# Reading the SCP2 domain surface, one substitution at a time

The target is an SCP2 domain-containing protein from a viral metagenome, shown here as a sequence that may be only one domain of the whole. The binder is a 94-residue minibinder.

Target sequence: MLGNELVLLHKVISVTSAEFVTIMSWTGEPGYRYRVNEIFYDTTWLGADGNAEVEMKIDGKTVDSIKNDPDTLPDLYLFLIIQGRLTINSLKLRFRSDGTNEALIEFYLSMIKEKI

Starting design: QRRLSLKDRLIESVATTFENYYENKNNPLKIVLKFLIKMLKMYIRMVTRQLEKDDDDDDDEREELEDVLEAAKDLLEEITKELEEAEEEEEMNQ

## The site and the two helices that cover it

The site lies mostly on the target's strands. Leu6, Leu8, Phe40, Tyr77, Phe79, Ile81, Tyr108 and Ile112 give it a largely apolar and aromatic character, while Glu5, Glu38, Asp42 and Glu106 add acidic groups. Target loops contribute Gly3, Asn4, Asp75 and Gln83 at the margins.

The binder covered this surface with its first two helices and the loop between them. In the starting design, helix 1 ran past the target's Ile81, Gln83, Leu6 and Ile112. The loop, with Asn26 and Asn27, sat by the target's Glu5 and Leu6. Helix 2 placed Phe35, Met39, Met42 and Tyr43 against apolar and aromatic residues, and Arg45 and Arg49 beside acidic ones.

Every structure and every binding effect described here came out of a computer, not a laboratory. Whether any of these designs really binds is unknown.

Each mutant was compared with the reference, meaning the best design so far. The starting design was the first reference.

## Helix 1 and the middle of helix 2

The first mutant combined E12Q and T17F, both in helix 1. It ranked far lower than the reference, which stayed in place. In the reference, the binder's Glu12 hydrogen-bonded to the target's Gln83, and Thr17 made only slight contact with the target's Leu6 and Ser110. The mutant gave no reliable pose, so its new contacts cannot be read. Phe is much bulkier than Thr and may not have fitted, but the pair leaves the blame unassigned.

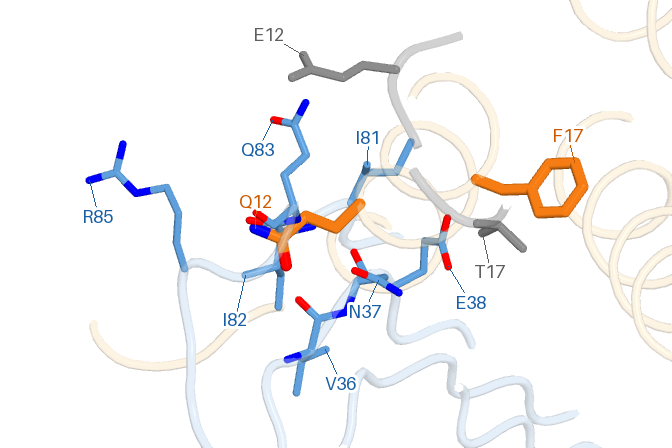
The binder's E12Q and T17F, with old side chains in gray, new ones in orange and target residues including Asn37, Glu38, Ile81 and Gln83 in blue. Only one of the repeated predictions is pictured each time, with dashes for its possible hydrogen bonds; a bond that most other predictions lack is treated as absent in the text.

M39S, in helix 2, was predicted to be very harmful, and the reference was kept. Met39 had rested against the target's Phe40 and Tyr108. No dependable pose emerged for the Ser version. A likely reason is that Ser is small and polar, and so a poor substitute for a long apolar side chain beside two aromatic residues.

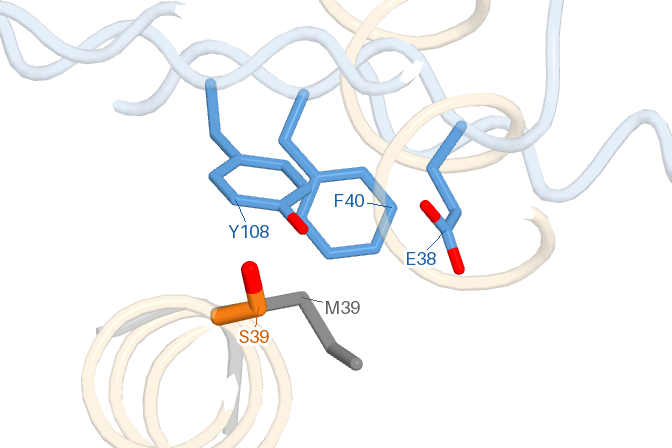
The binder's M39S beside the target's Glu38, Phe40 and Tyr108, with the mutant laid onto the earlier pose.

N20V, back in helix 1, was far superior by the score and became the new reference. Asn20 had touched the target's Leu6 and Ile112. Val20 kept both neighbors and also reached the target's Asn4 and Glu5. An apolar side chain probably suits Leu6 and Ile112 better than the polar amide of Asn did.

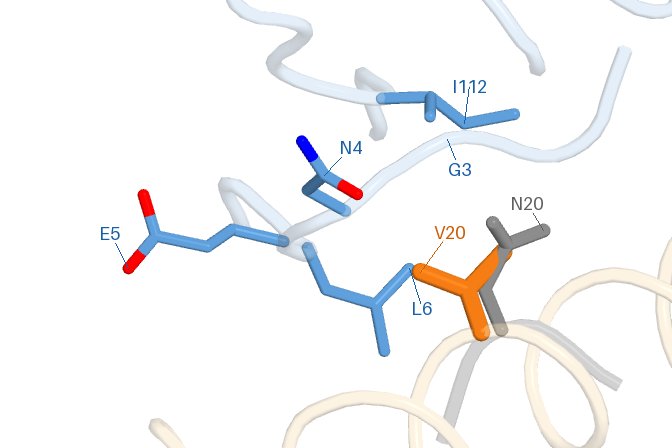
The binder's N20V with the target's Gly3, Asn4, Glu5, Leu6 and Ile112.

## Threonine 17 and the far half of helix 2

The next mutant joined T17V in helix 1 to M46V in helix 2. The modelled interface improved, and this double mutant became the reference. Val17 stayed against the target's Leu6, as Thr17 had. Val46 kept Met46's contacts with the target's Tyr77 and Phe79 and added Asp42. Elsewhere, the binder's Arg9 gained contact with the target's Ile81, Asn24 with Glu5 and Val32 with Leu8, while Lys38 lost His10. Val is apolar, which suits Leu6 and the two aromatic residues, but the gain cannot be divided between the two substitutions.

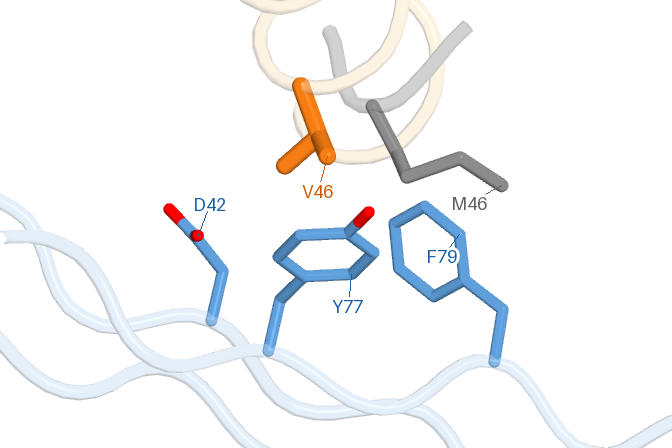
The binder's M46V with the target's Asp42, Tyr77 and Phe79.

K53Y lies in the loop after helix 2. It was predicted to be harmless, scoring about level with the reference, and was not carried forward. Lys53 had no lasting contact with the target, and Tyr53 only grazed the target's Pro74 and Asp75. The binder's Val32 lost its contact with the target's Leu8. Such faint contact at the margin probably had little to offer.

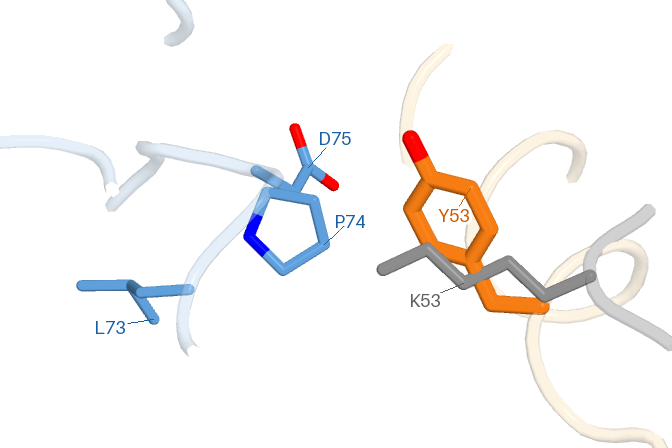
The binder's K53Y near the target's Leu73, Pro74 and Asp75.

R45E and V46L were then made together in helix 2. The pair was expected to be a far weaker binder, and the reference held. Arg45 had formed salt bridges with the target's Asp42 and Glu106, while Val46 had touched Asp42, Tyr77 and Phe79. The mutant's pose was too uncertain to show what replaced them. Glu45 would put a negative charge near two others, a plausible cause of the fall, though V46L may have contributed.

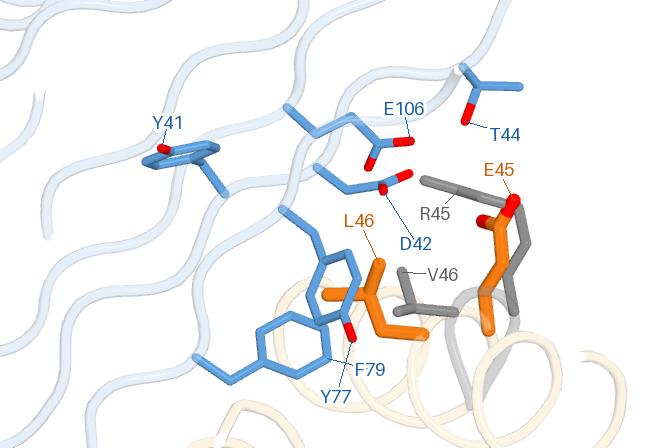
The binder's R45E and V46L over the target's Asp42, Tyr77, Phe79 and Glu106, laid onto the earlier pose.

## The end of helix 1 and the connecting loop

N24T, near the end of helix 1, was paired with R45I in helix 2. This mutant ranked far below the reference and was dropped. Asn24's side chain had hydrogen-bonded to the backbone of the target's Gly3 and packed against Gly3, Asn4 and Glu5. Thr24 kept Gly3 and Asn4, and its hydrogen bond went to the backbone of Asn4 instead.

Ile45 had no lasting contact with the target, so both of Arg45's salt bridges were gone. The binder's Met42 also lost the target's Tyr41 and Phe79, and Gln50 lost its packing on Tyr77. Small gains appeared too: Val20 touched Asn4, and Lys38's backbone hydrogen-bonded to Tyr108. An uncharged Ile cannot pair with acidic residues, which may explain much of the drop, but N24T was not tested apart from it here.

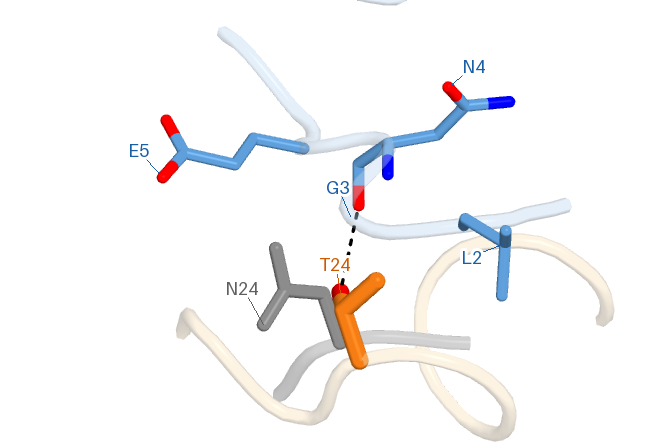
The binder's N24T with the target's Leu2, Gly3, Asn4 and Glu5.

N26R, in the loop between the helices, left the score about where it was, and the reference was retained. Asn26 had packed against the target's Glu5 and used its side chain to hydrogen-bond to the backbone of Leu6. Arg26 kept the Glu5 contact but lost that hydrogen bond. Nearby, the binder's Asn24 gained a hydrogen bond to the backbone of Asn4 and lost its packing on Gly3. A positive side chain is at least compatible with the acidic Glu5, which may have helped to offset the loss.

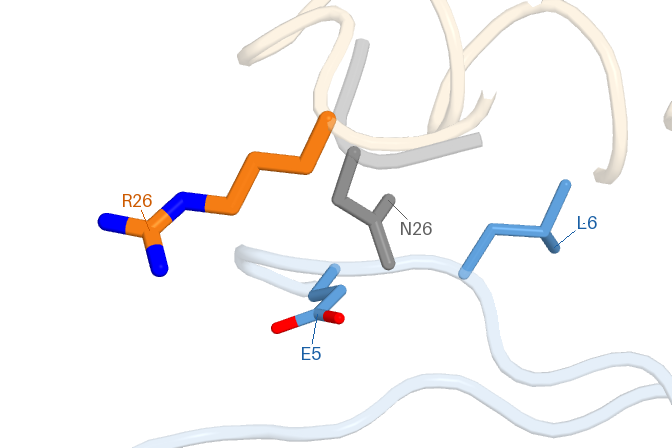
The binder's N26R with the target's Glu5 and Leu6.

## The helix centers again

M39S was tried a second time, now on the improved reference. Again it was far inferior by the score, and again it was set aside. By this stage Met39 touched the target's Glu38 as well as Phe40 and Tyr108. The Ser mutant once more lacked a trustworthy pose. The earlier inference still fits: too little apolar side chain remained to cover the aromatic pair.

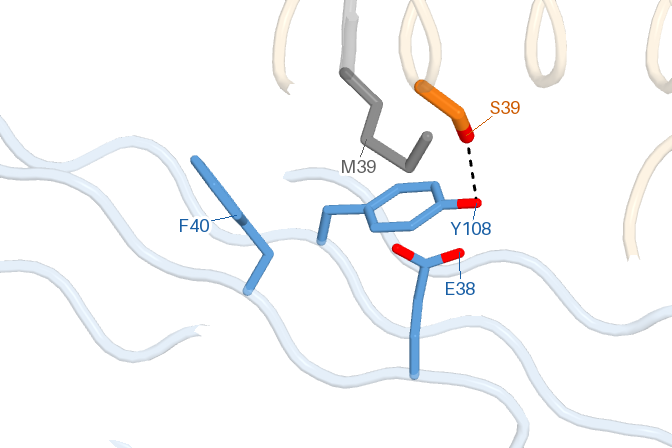
The binder's M39S in the later reference, with the target's Glu38, Phe40 and Tyr108.

V20L made a small change in helix 1, from one apolar side chain to a larger one. It was nevertheless predicted to be severely harmful, and Val20 stayed. Val20 had been in contact with the target's Glu5, Leu6 and Ile112, but the Leu mutant's arrangement could not be modelled with confidence. Since both side chains are apolar, size or shape is the likelier problem.

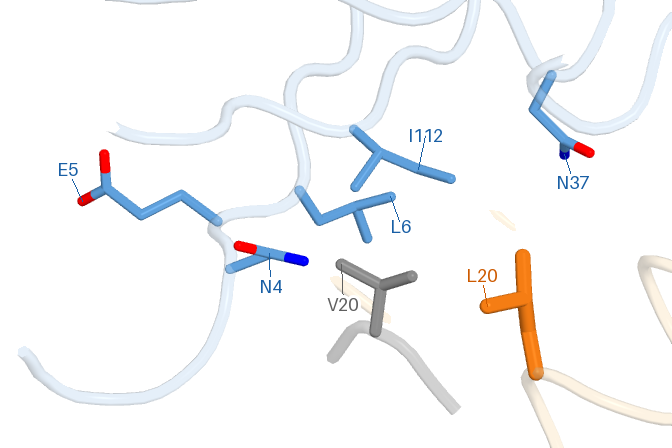
The binder's V20L with the target's Asn4, Glu5, Leu6, Asn37 and Ile112, laid onto the earlier pose.

## The rim of helix 1

N24M tested Asn24 alone. The modelled interface deteriorated, though less drastically than with V20L, and the reference was unchanged. Met24 still packed against the target's Gly3 and Asn4, but contact with Glu5 and the hydrogen bond to Gly3's backbone were lost. The binder's Val20 picked up Asn4. Met's side chain is a poor hydrogen-bonding partner, so the lost polar contact probably mattered here.

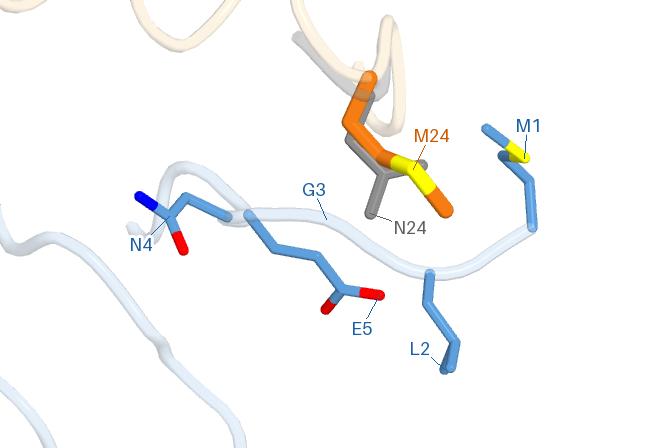
The binder's N24M with the target's Met1, Leu2, Gly3, Asn4 and Glu5.

E12K reversed a charge near the start of helix 1. The mutant was expected to bind about as well as the reference, which was kept. Glu12 had hydrogen-bonded to the target's Gln83; Lys12 packed against the same residue. Gln83 is uncharged, which may be why it tolerated either sign.

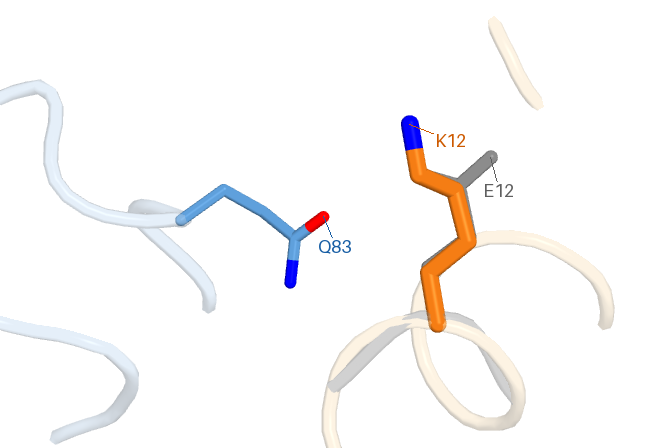
The binder's E12K beside the target's Gln83.

## The aromatic and charged positions of helix 2

F35L and Q50I, both in helix 2, were combined next. The mutant ranked much lower, and neither substitution was adopted. Phe35 had lain against the target's Leu8, His10, Tyr108, Leu109 and Ser110, while Gln50 had both packed on and hydrogen-bonded to Tyr77. The new pose was unreliable. Leu is smaller than Phe and not aromatic, and Ile's side chain cannot hydrogen-bond, so either change could have hurt.

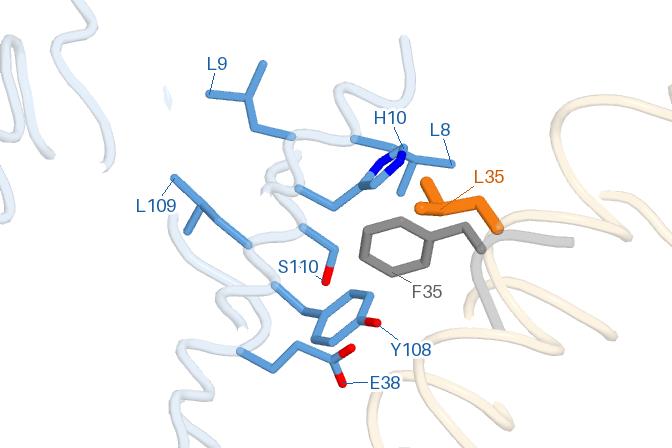
The binder's F35L with the target's Leu8, His10, Tyr108, Leu109 and Ser110, laid onto the earlier pose.

N26D in the loop and R45E in helix 2 came as a pair. Their mutant was predicted to be a far weaker binder, leaving the reference as it was. Asn26 had met the target's Glu5 and the backbone of Leu6, and Arg45 had bridged Asp42 and Glu106. No confident arrangement was available for the replacements. Both place negative charge close to acidic target residues, so repulsion is a reasonable suspicion, with the shares unknown.

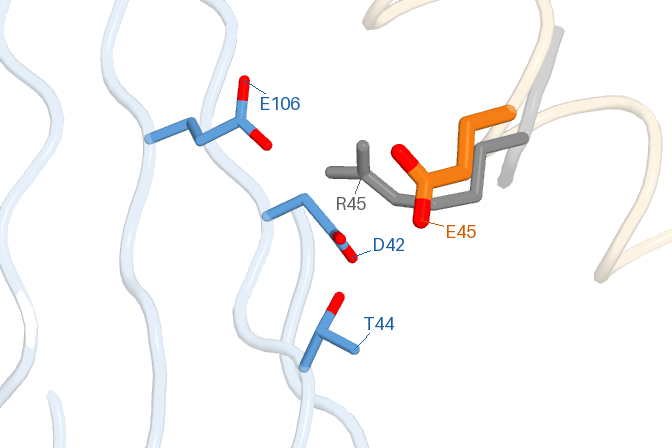
The binder's R45E near the target's Asp42, Thr44 and Glu106, laid onto the earlier pose.

F35E changed Phe35 by itself. It was far worse by the score, and Phe35 was retained. The contacts at stake were again the target's Leu8, His10, Tyr108, Leu109 and Ser110, and the model gave no sound picture of how Glu35 would meet them. A charged side chain is probably a poor match for the apolar and aromatic part of this patch.

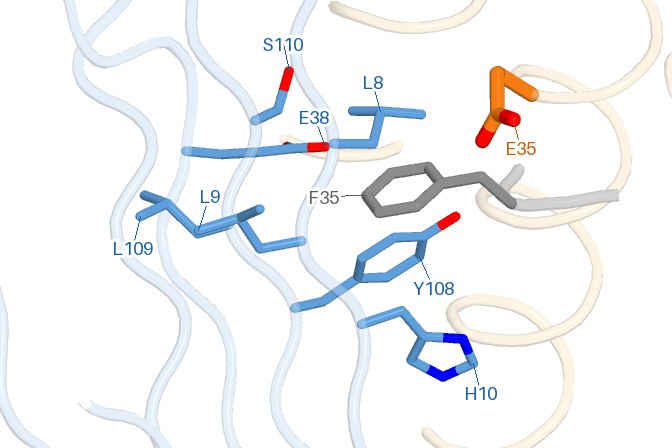
The binder's F35E with the target's Leu8, His10, Tyr108, Leu109 and Ser110.

E12R in helix 1 was joined to K38L in helix 2. The modelled interface deteriorated badly, so the reference stood. Glu12 had hydrogen-bonded to the target's Gln83, and Lys38 had packed against Tyr108. The mutant's own contacts were not dependable. Nothing in the old contacts explains so large a fall, particularly as E12K had been harmless.

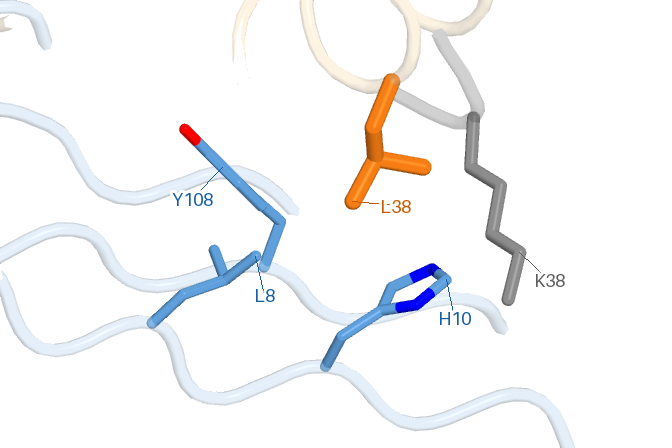
The binder's K38L with the target's Leu8, His10 and Tyr108.

Y43D and R45N were neighbors in helix 2. Together they ranked far lower, and the reference survived. Tyr43 had packed against the target's Phe40 and Phe79, and Arg45 had held its salt bridges to Asp42 and Glu106. The mutant could not be placed reliably. Asp removes an aromatic side chain and Asn removes a positive charge; either loss might be serious, and the pair does not separate them.

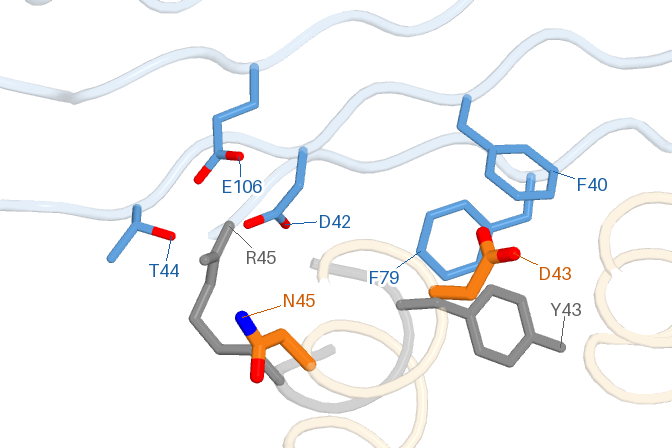
The binder's Y43D and R45N with the target's Phe40, Asp42, Phe79 and Glu106, laid onto the earlier pose.

## The helix flanks and methionine 42

L10Y in helix 1 and K38Y in helix 2 each introduced a Tyr. The double mutant was predicted to be highly detrimental and was discarded. Leu10 had only brushed the target's Ile81, while Lys38 had packed on Tyr108. The model offered no firm view of either new side chain. Such modest starting contacts do not account for the size of the loss.

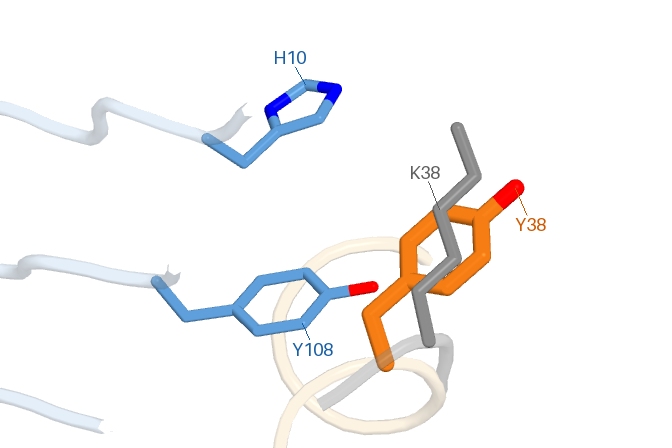
The binder's K38Y with the target's His10 and Tyr108, laid onto the earlier pose.

M42N, in helix 2, was expected to bind far more weakly than the reference, and Met42 was kept. Met42 had touched six target residues: Phe40, Tyr41, Asp42, Phe79, Glu106 and Tyr108. The Asn mutant yielded no credible pose. Asn is shorter and polar, and so probably a poor cover for the aromatic residues in that group.

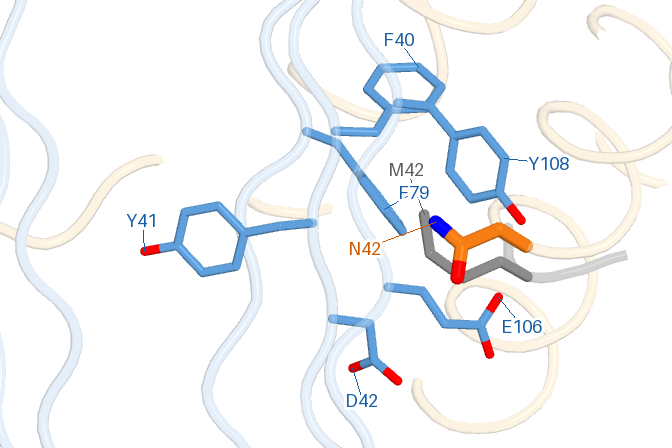
The binder's M42N among the target's Phe40, Tyr41, Asp42, Phe79, Glu106 and Tyr108, laid onto the earlier pose.

## The resulting complex

The best design overall was the double mutant T17V and M46V built on N20V. It therefore carried three substitutions relative to the start, and ranked far above it.

Final design: QRRLSLKDRLIESVATVFEVYYENKNNPLKIVLKFLIKMLKMYIRVVTRQLEKDDDDDDDEREELEDVLEAAKDLLEEITKELEEAEEEEEMNQ

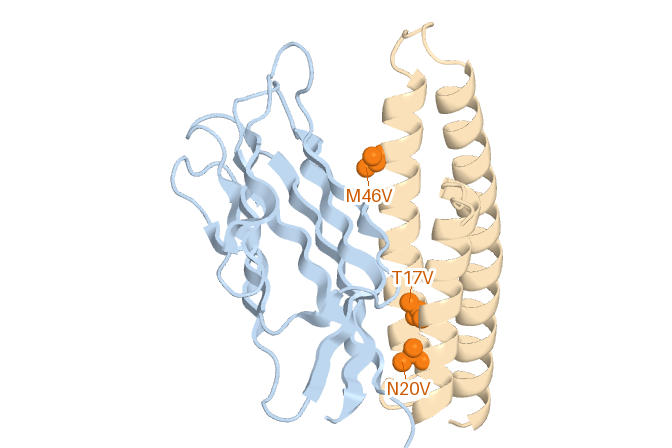
The whole final complex, with the target in pale blue, the binder in pale orange and the side chains that differ from the start as orange spheres.

## What this target wants from a binder

The predictions favor an apolar core on helix 2. Met39 and Met42 cover the target's Phe40 and Tyr108, and replacing either with a small or short polar residue was costly. Position 35 favors Phe: Glu failed alone, while Leu failed only alongside Q50I, so the case against Leu is less certain. Tyr43 appears to belong to the same core, though it was changed only in a pair.

On helix 1, position 20 calls for a compact apolar side chain. Val was far better than Asn, and Leu was far worse than Val. Val is also favored at positions 17 and 46, as a pair whose separate effects are unknown.

Arg45 suits the acidic pair Asp42 and Glu106. Glu, Ile and Asn there all accompanied large losses, but always with a second substitution, so its importance is likely rather than isolated. Arg49, which bridges the target's Asp42 and Asp75, was never tested.

At the rim, Asn24 is favored for its polar contact with the target's backbone near Gly3. Position 26 accepted Arg, position 12 accepted Lys and position 53 accepted Tyr, all without clear gain. Position 38 deserves caution, since both mutants that changed it did badly for reasons the contacts do not reveal.

The things to avoid, on these predictions, are polar or charged replacements in the helix 2 core, extra bulk at position 20 and, more tentatively, negative charge facing the target's acidic residues.